The surface this nanobody covers consists mainly of a helix and a neighbouring strand, with the loops that follow each, on a bacterial nitrile hydratase alpha/thiocyanate hydrolase gamma domain-containing protein. Every structure and binding outcome described here is a computational prediction rather than a measurement.

Target sequence: MARKPTTASQRELLESTLSNLSALIQQWVPQAEVEITFEQYEDEDAHIYIFPPPTLTEEEVERLELRVGEHCNDILLDTGLFIVCAVRN

Starting nanobody: EVQLLESGGGEVQPGGSLRLSCAASGFTSGFDEMSWYRQAPGKQREWVSYIDGSGTTDYAESVKGRFTISRDNAKNTLYLQMSSLRAEDTAVYYCAKLVVNPLGRLSLRVHNVWGQGTLVTVKP

Structure prediction before any mutation:
Amino acid sequence: MARKPTTASQRELLESTLSNLSALIQQWVPQAEVEITFEQYEDEDAHIYIFPPPTLTEEEVERLELRVGEHCNDILLDTGLFIVCAVRN
Amino acid sequence: EVQLLESGGGEVQPGGSLRLSCAASGFTSGFDEMSWYRQAPGKQREWVSYIDGSGTTDYAESVKGRFTISRDNAKNTLYLQMSSLRAEDTAVYYCAKLVVNPLGRLSLRVHNVWGQGTLVTVKP
């Protein structure tokens, strides 16, 4: 979808989507912190950065990255919202 | 600042019931989601149940059909009704509220605020 100004209904959809995604991340990794930024580099609607607790192993972090990436792709296909997710230290 | 205080834990026989409460105080803007988590000794904290601002609920598979989450918005209190309790339900139970704080002009931090926890012990 081409980049366009966010309407009121699309803003509401973005906010609810980010809220639900943030809740899912916390369900998966209860002590993770999440940062959301709306600074755009290309066509993305938002970035989500996930800061896992230090108790997660490298394997658990990799699984989290894959799980979040799959979920963000599903969001894009289902809603058209382009949310970029990354796990950070 | 949001503060959460769990109560209602205790010892119970297998098959028994308990009702946990979580009194919330303070006000924040942001997401309206609240949850229960639990942590057994030596294990990682795990999600148990979730309720959003619209009243939509969800449960971990291990507790589905046995636990019921609810909220009384007038009292700012979250509840977890537990029934058919099993030994594997023994844990410290925490309530959590998803909190959103400004981090910058275009950035938000989202994290759980946790209570101190209440211990549930299901005796053999």
């Amino acid at each position: 979808m081409a980049r366009k100004p966010t309407t009121a209904s699309q803003r509401e959809l973005l906010e609810s989507t980010l809220s639900n995604l943030s809740a899912l991340i916390q369900q998966w990794v209860p002590q993770a912190e999440v940062e959301i930024t709306f600074e755009q580099y290309e066509d993305e609607d938002a970035h989500i950065y996930i800061f896992p607790p230090p108790t997660l192993t490298e394997e658990e972090v990799e699984r989290l990255e894959l799980r979040v990436g799959e979920h963000c792709n599903d969001i894009l296909l289902d809603t058209g919202l382009f949310i970029v997710c990354a796990v950070r230290n | 600042e949001v503060q959460l205080l769990e109560s209602g834990g205790g010892e119970v026989q297998p098959g028994g019931s308990l009702r946990l409460s979580c009194a919330a105080s303070g006000f924040t803007s942001g997401f309206d989601e609240m949850s229960w988590y639990r942590q057994a000794p030596g294990k990682q904290r795990e999600w148990v149940s979730y309720i959003d601002g619209s009243g939509t609920t969800d449960y971990a598979e291990s507790v589905k059909g046995r636990f019921t989450i609810s909220r009384d918005n007038a009292k700012n209190t979250l509840y977890l009704q537990m029934s058919s309790l099993r030994a594997e339900d023994t844990a410290v139970y925490y309530c959590a509220k998803l909190v959103v704080n400004p981090l910058g002009r275009l950035s938000l931090r989202v994290h759980n605020v946790w209570g101190q926890g209440t211990l549930v012990t299901v005796k053999p």

Numbering is sequential along each chain rather than by an antibody scheme, and residues belong to the binder unless marked as the target's. At the start, CDR3 pairs with the target strand through backbone hydrogen bonds from L106, L108 and V110. F31, E33, L98 and N112 meet the helix, while framework residues Y37, W47 and W114 gather around its end. The starting sequence is the current lead, which each design modifies and is compared with until another replaces it.

S107V with L108W, both in CDR3, leaves predicted affinity about the same. Valine trades a hydrogen bond to target T37 for packing, and L106 also loses its bond to that residue. Tryptophan keeps the backbone pairing and spreads over target E15, I36 and F38, perhaps offsetting those losses.

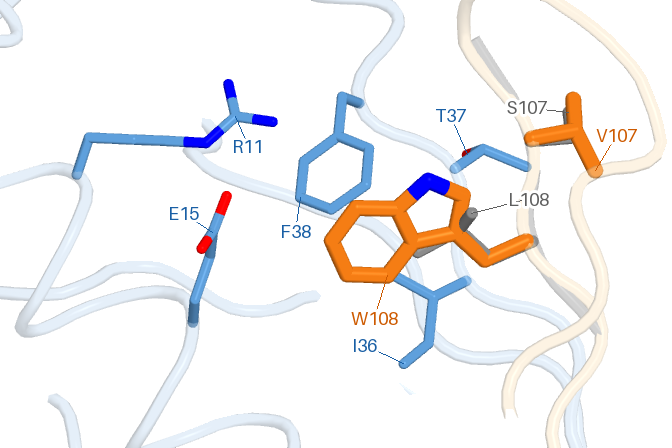
L108W and S107V near target E15, I36, T37 and F38, with old side chains gray, new ones orange and target residues blue. Dashes in these pictures mark polar contacts in a single prediction; the text counts only contacts that most of the models share.

R109E with V110H is expected to reduce affinity greatly. R109 forms salt bridges with target E33 and E35, and V110 rests against target V34 and I36. The variant cannot be placed reliably, but an acid facing acids and a polar ring on a hydrophobic patch are both plausible liabilities.

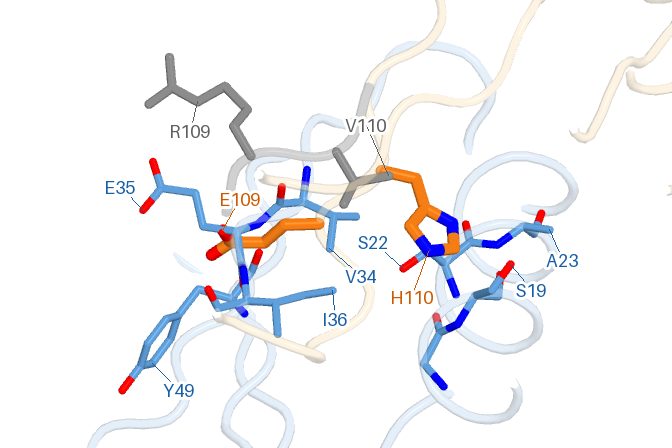
V110H and R109E overlaid on the lead's pose, near target V34, E35 and I36.

Combining L98K and S107A is predicted to be harmful. In the lead, L98 lies against target A23 and Q26, and S107 bonds to target T37. No dependable pose emerges, though partly burying a charge or removing the hydroxyl could account for the result.

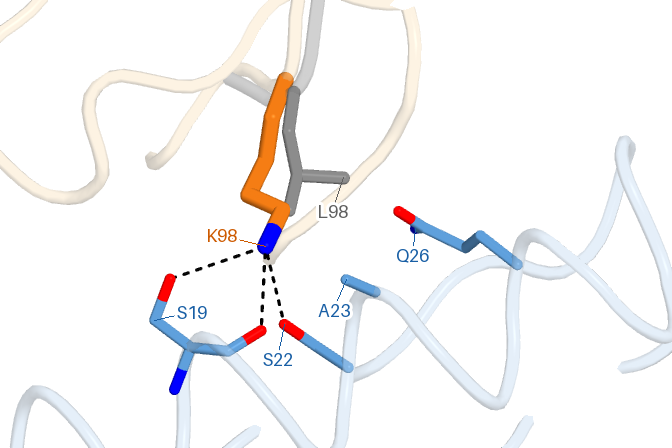
L98K beside target S22, A23 and Q26.

With L103V and S107F, predicted affinity decreases. The shorter valine loses leucine's contact with target E35, and phenylalanine leans on target T37 without a hydrogen bond. New packing between Y50 and target A23 apparently does not compensate.

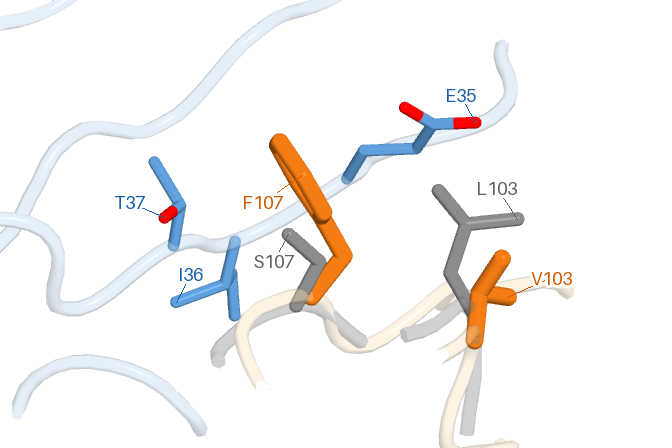
S107F and L103V along target E35, I36 and T37.

E33Y in CDR1 and V110I in CDR3 are predicted to be tolerated, with no clear gain. Tyrosine exchanges a hydrogen bond to target S19 for one to target N20 and lies along the helix. Isoleucine preserves the strand pairing and reaches target S22, while S107 loses its hydrogen bond. New contacts need not add up to an improvement.

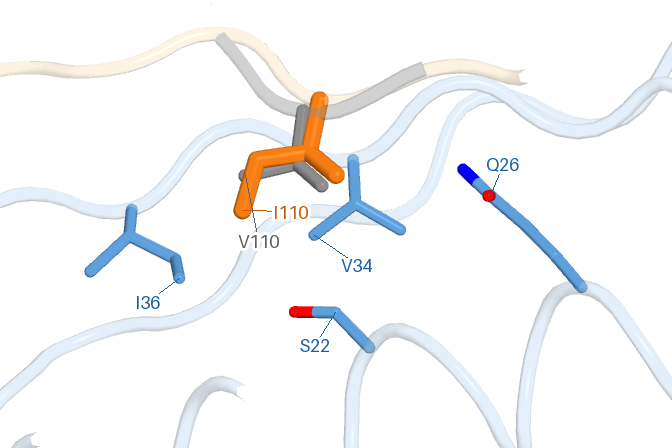
V110I among target S22, Q26, V34 and I36.

The design carrying F31N and S107D is far inferior by the score. It removes an aromatic ring from target S19 and replaces the serine bonded to target T37 with an acid, beside an already acidic strand. Either could hurt, and no trustworthy pose separates them.

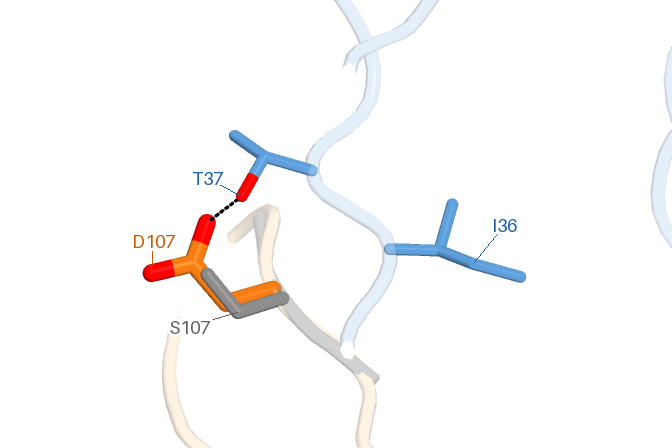
S107D next to target I36 and T37.

At the same positions, F31S with S107Y is expected to reduce affinity. The new contacts are uncertain, but serine is probably too small to reproduce phenylalanine's packing on the helix, and tyrosine may be too long to mimic the bond to target T37.

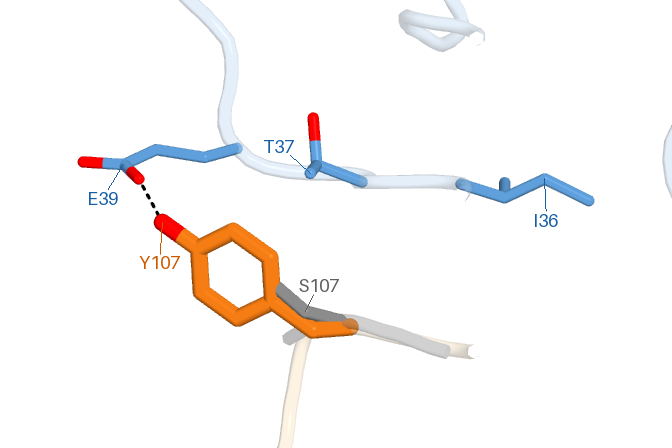
S107Y near target I36, T37 and E39.

E33Q with H111Y makes little difference to predicted affinity. Glutamine retains the hydrogen bond to target S19, suggesting that the bond needs no charge. In CDR3, tyrosine settles against target E33, which histidine only grazes, while N112 loses its packing on target Q26.

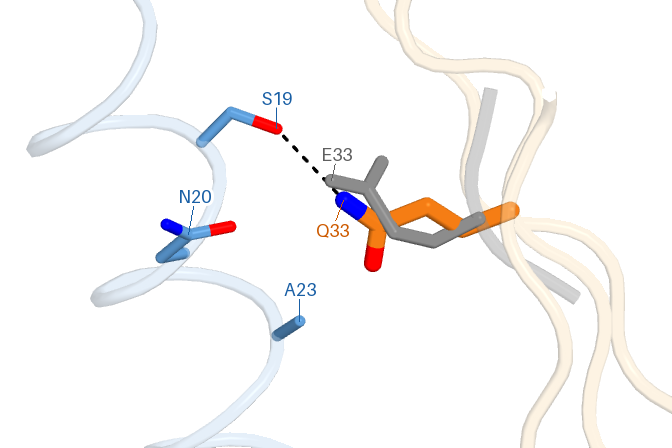
E33Q facing target S19, N20 and A23.

F31S paired with N112L is predicted to be damaging. The ring over target S19 again disappears, along with the amide that bonds to target Q26, and the pose is unresolved. Three setbacks involving a small polar residue at 31 suggest that the ring matters, although none isolates it.

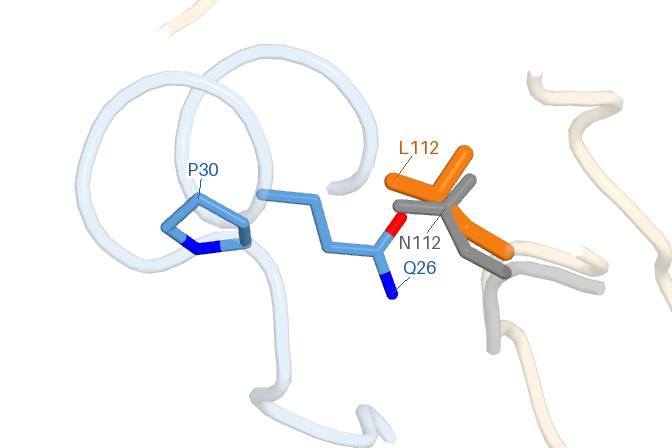
N112L beside target Q26 and P30.

Y50L in CDR2 with L98S in CDR3 is predicted to be harmless. Position 50 is peripheral before and after. Serine gives up most of leucine's helix contact, and E33, L108 and V110 also lose contacts, while H111 gains one with target E33. These changes do not readily explain the even result.

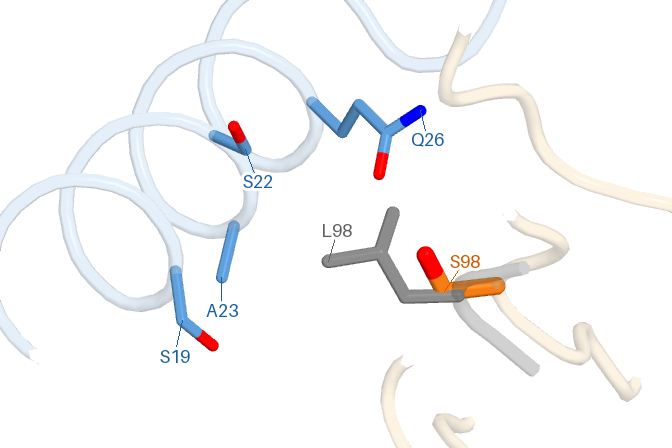
L98S opposite target S22, A23 and Q26.

For Y50A with N112Y, predicted affinity decreases sharply. Y50 only skims the helix, whereas N112 sits against target Q26 and bonds to it. A bulky ring at 112 may crowd that spot, but with no reliable pose, the loss of Y50's ring remains a candidate too.

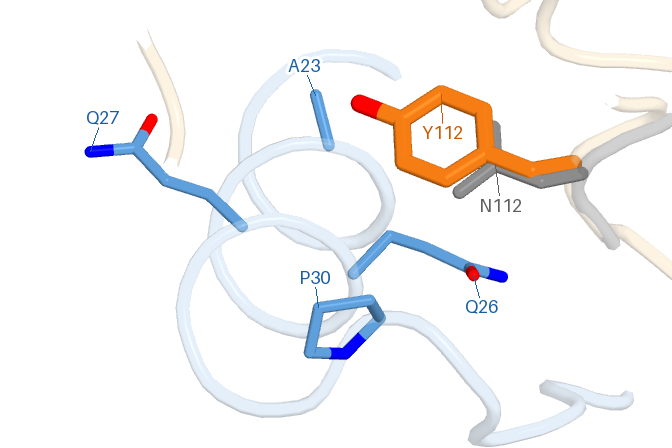
N112Y near target Q26, Q27 and P30.

E33I with N112L is about level with the current lead by the score. Both exchange hydrogen bonding for nonpolar contact, isoleucine on target S19 and A23 and leucine on target Q26. Tolerance of N112L here points toward F31S as the cause of their earlier joint setback.

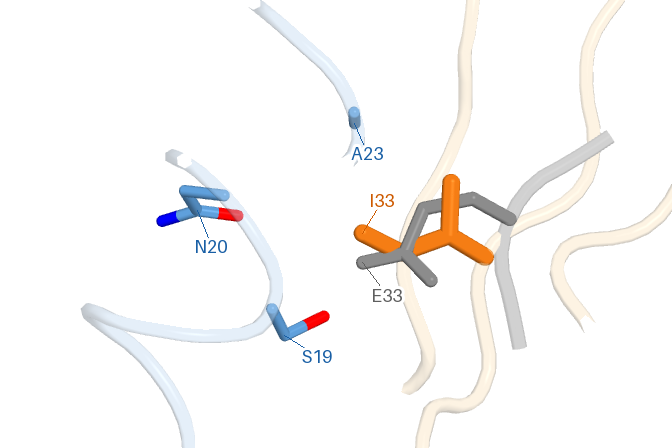
E33I alongside target S19, N20 and A23.

R105E with S107T, both in CDR3, is expected to enhance affinity, and this design becomes the current lead. Threonine keeps the hydrogen bond to target T37 and adds packing there, and its branched shape suits a strand. Position 105 makes no lasting target contact in either form, so threonine is the likelier contributor, though neither mutation is tested alone.

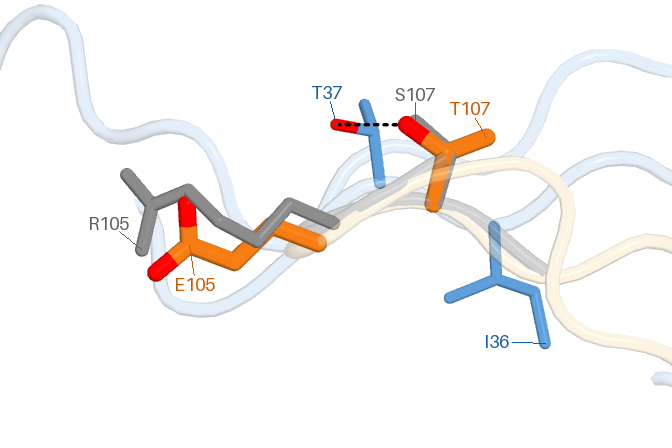
S107T and R105E with target I36 and T37.

On this new background, Y50L with L106Y is predicted to be very damaging. L106 bonds through its backbone to target T37 and F38 and nestles against target F38 and E39. The variant's placement is uncertain, but since Y50L is tolerated in an earlier pairing, suspicion falls on the larger ring at 106.

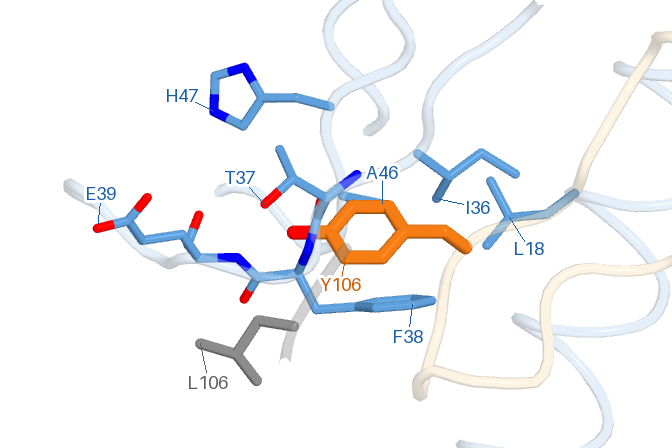
L106Y overlaid on the lead's pose, near target T37, F38 and E39.

L98F with L108V is inferior by the score. Phenylalanine touches the same helix residues as leucine, while valine keeps its backbone bond but no longer reaches target F38. V110 also loses its packing on target V34 and I36, suggesting a looser fit along the strand.

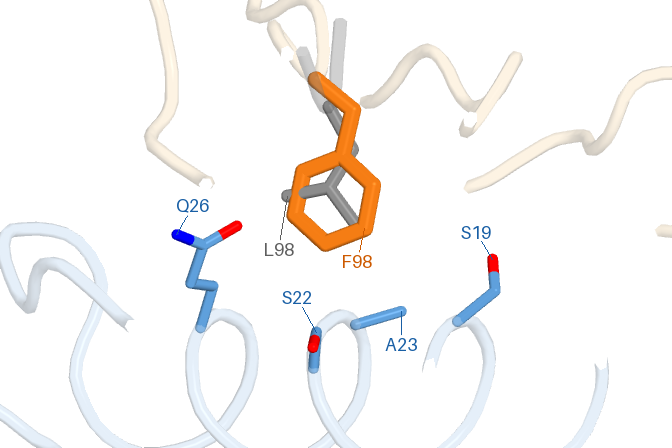
L98F against target S22, A23 and Q26.

L98V with L106F is expected to reduce affinity substantially. The two leucines normally contact the helix and target F38 and E39, respectively, and their replacements yield no convincing pose. This second aromatic at 106 strengthens the inference that rings fit poorly there, although the shorter side chain at 98 may contribute.

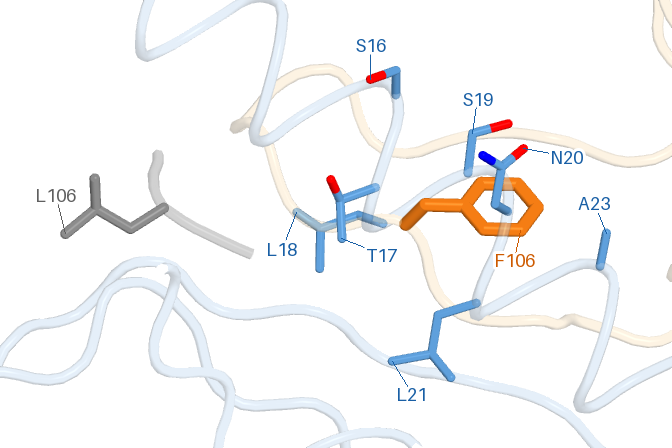
L106F overlaid on the lead's pose, with target L18, S19, N20 and A23 drawn.

G30R in CDR1 with H111R in CDR3 is predicted to be advantageous, and both join the current lead. Where glycine makes no stable contact, R30 forms a salt bridge with target E15, and F31 now touches that glutamate too. R111, like histidine, only brushes target Q26 and E33 here, though its charge may complement the acidic surface.

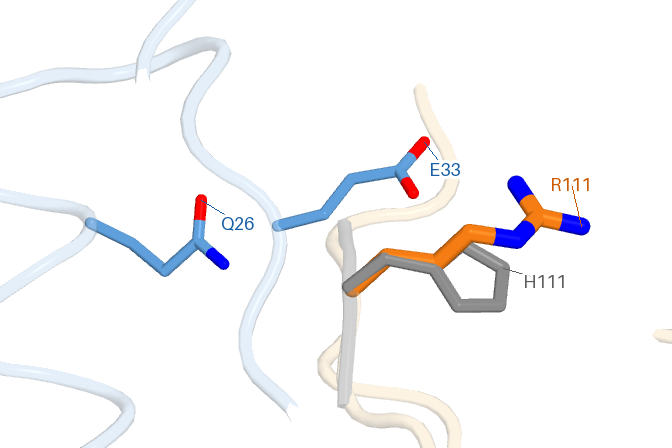
H111R near target Q26 and E33.

With E33I and G104S, predicted affinity increases, and both mutations are carried forward. Isoleucine gives up the bond to target S19 but stays against target A23, while position 104 has no consistent contact before or after. The contacts do not clearly explain the gain. Shedding a negative charge may help, but E33I brings no gain in its earlier pairing, so the background or the partner mutation probably matters.

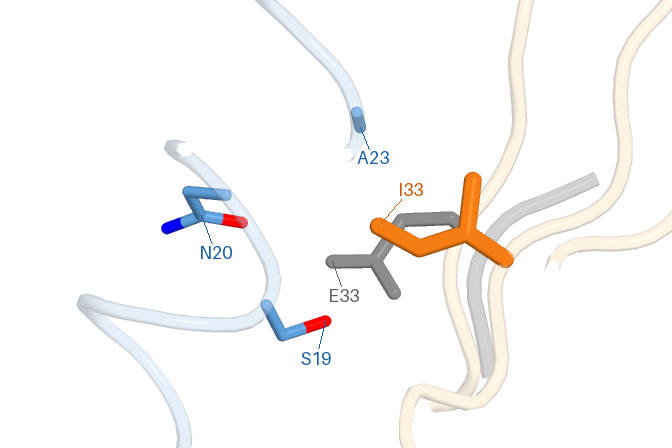
E33I beside target S19, N20 and A23.

F31M with D32Q, both in CDR1, is predicted to be severely harmful. In the lead, F31 spans target E15, L18, S19, S22 and I36, whereas methionine scarcely reaches target S19. Position 32 has little contact either way. The R30 salt bridge and some packing by I33 and L98 also vanish, suggesting that the ring seats the surrounding residues.

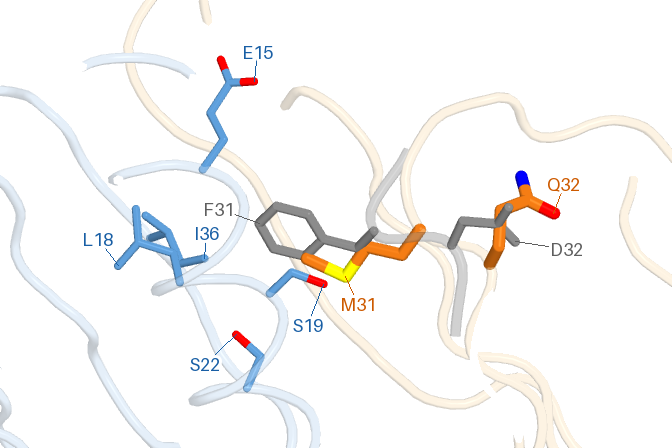
F31M and D32Q near target E15, L18, S19, S22 and I36.

The best design overall carries G30R, E33I, G104S, R105E, S107T and H111R. It is far superior to the start by the score, and its interface is predicted with confidence.

Final nanobody: EVQLLESGGGEVQPGGSLRLSCAASGFTSRFDIMSWYRQAPGKQREWVSYIDGSGTTDYAESVKGRFTISRDNAKNTLYLQMSSLRAEDTAVYYCAKLVVNPLSELTLRVRNVWGQGTLVTVKP

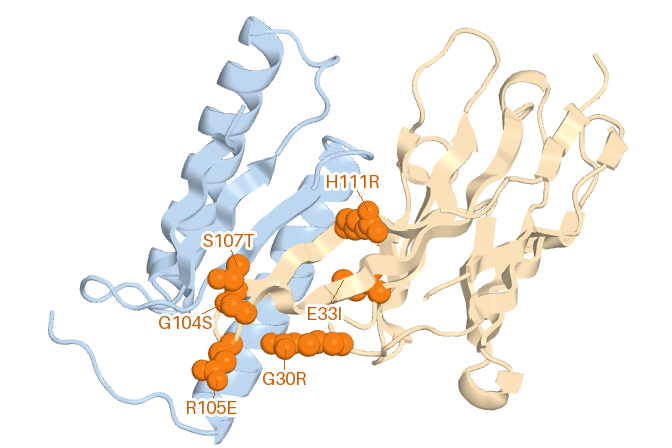
The whole final complex, with the target pale blue, the binder pale orange and side chains that differ from the start as orange spheres.

Along the target strand, the predictions favor a CDR3 that keeps its backbone pairing, with aliphatic L106, L108 and V110, a threonine at 107 that both bonds to and packs against target T37, and L103 reaching target E35. On the helix, they favor phenylalanine at 31, arginine at 30 opposite target E15, and nonpolar I33 and L98 near target A23. Y37, W47, N112 and W114 complete the interface around target Q26, Q27 and P30.

Because the mutations come in pairs, the cautions are inferences. The predictions argue against replacing F31, placing rings at 106 or 112, putting lysine at 98, shortening 108, and introducing acids at 107 or 109 or histidine at 110. They favor adding contacts at the rim while preserving the central packing and strand pairing.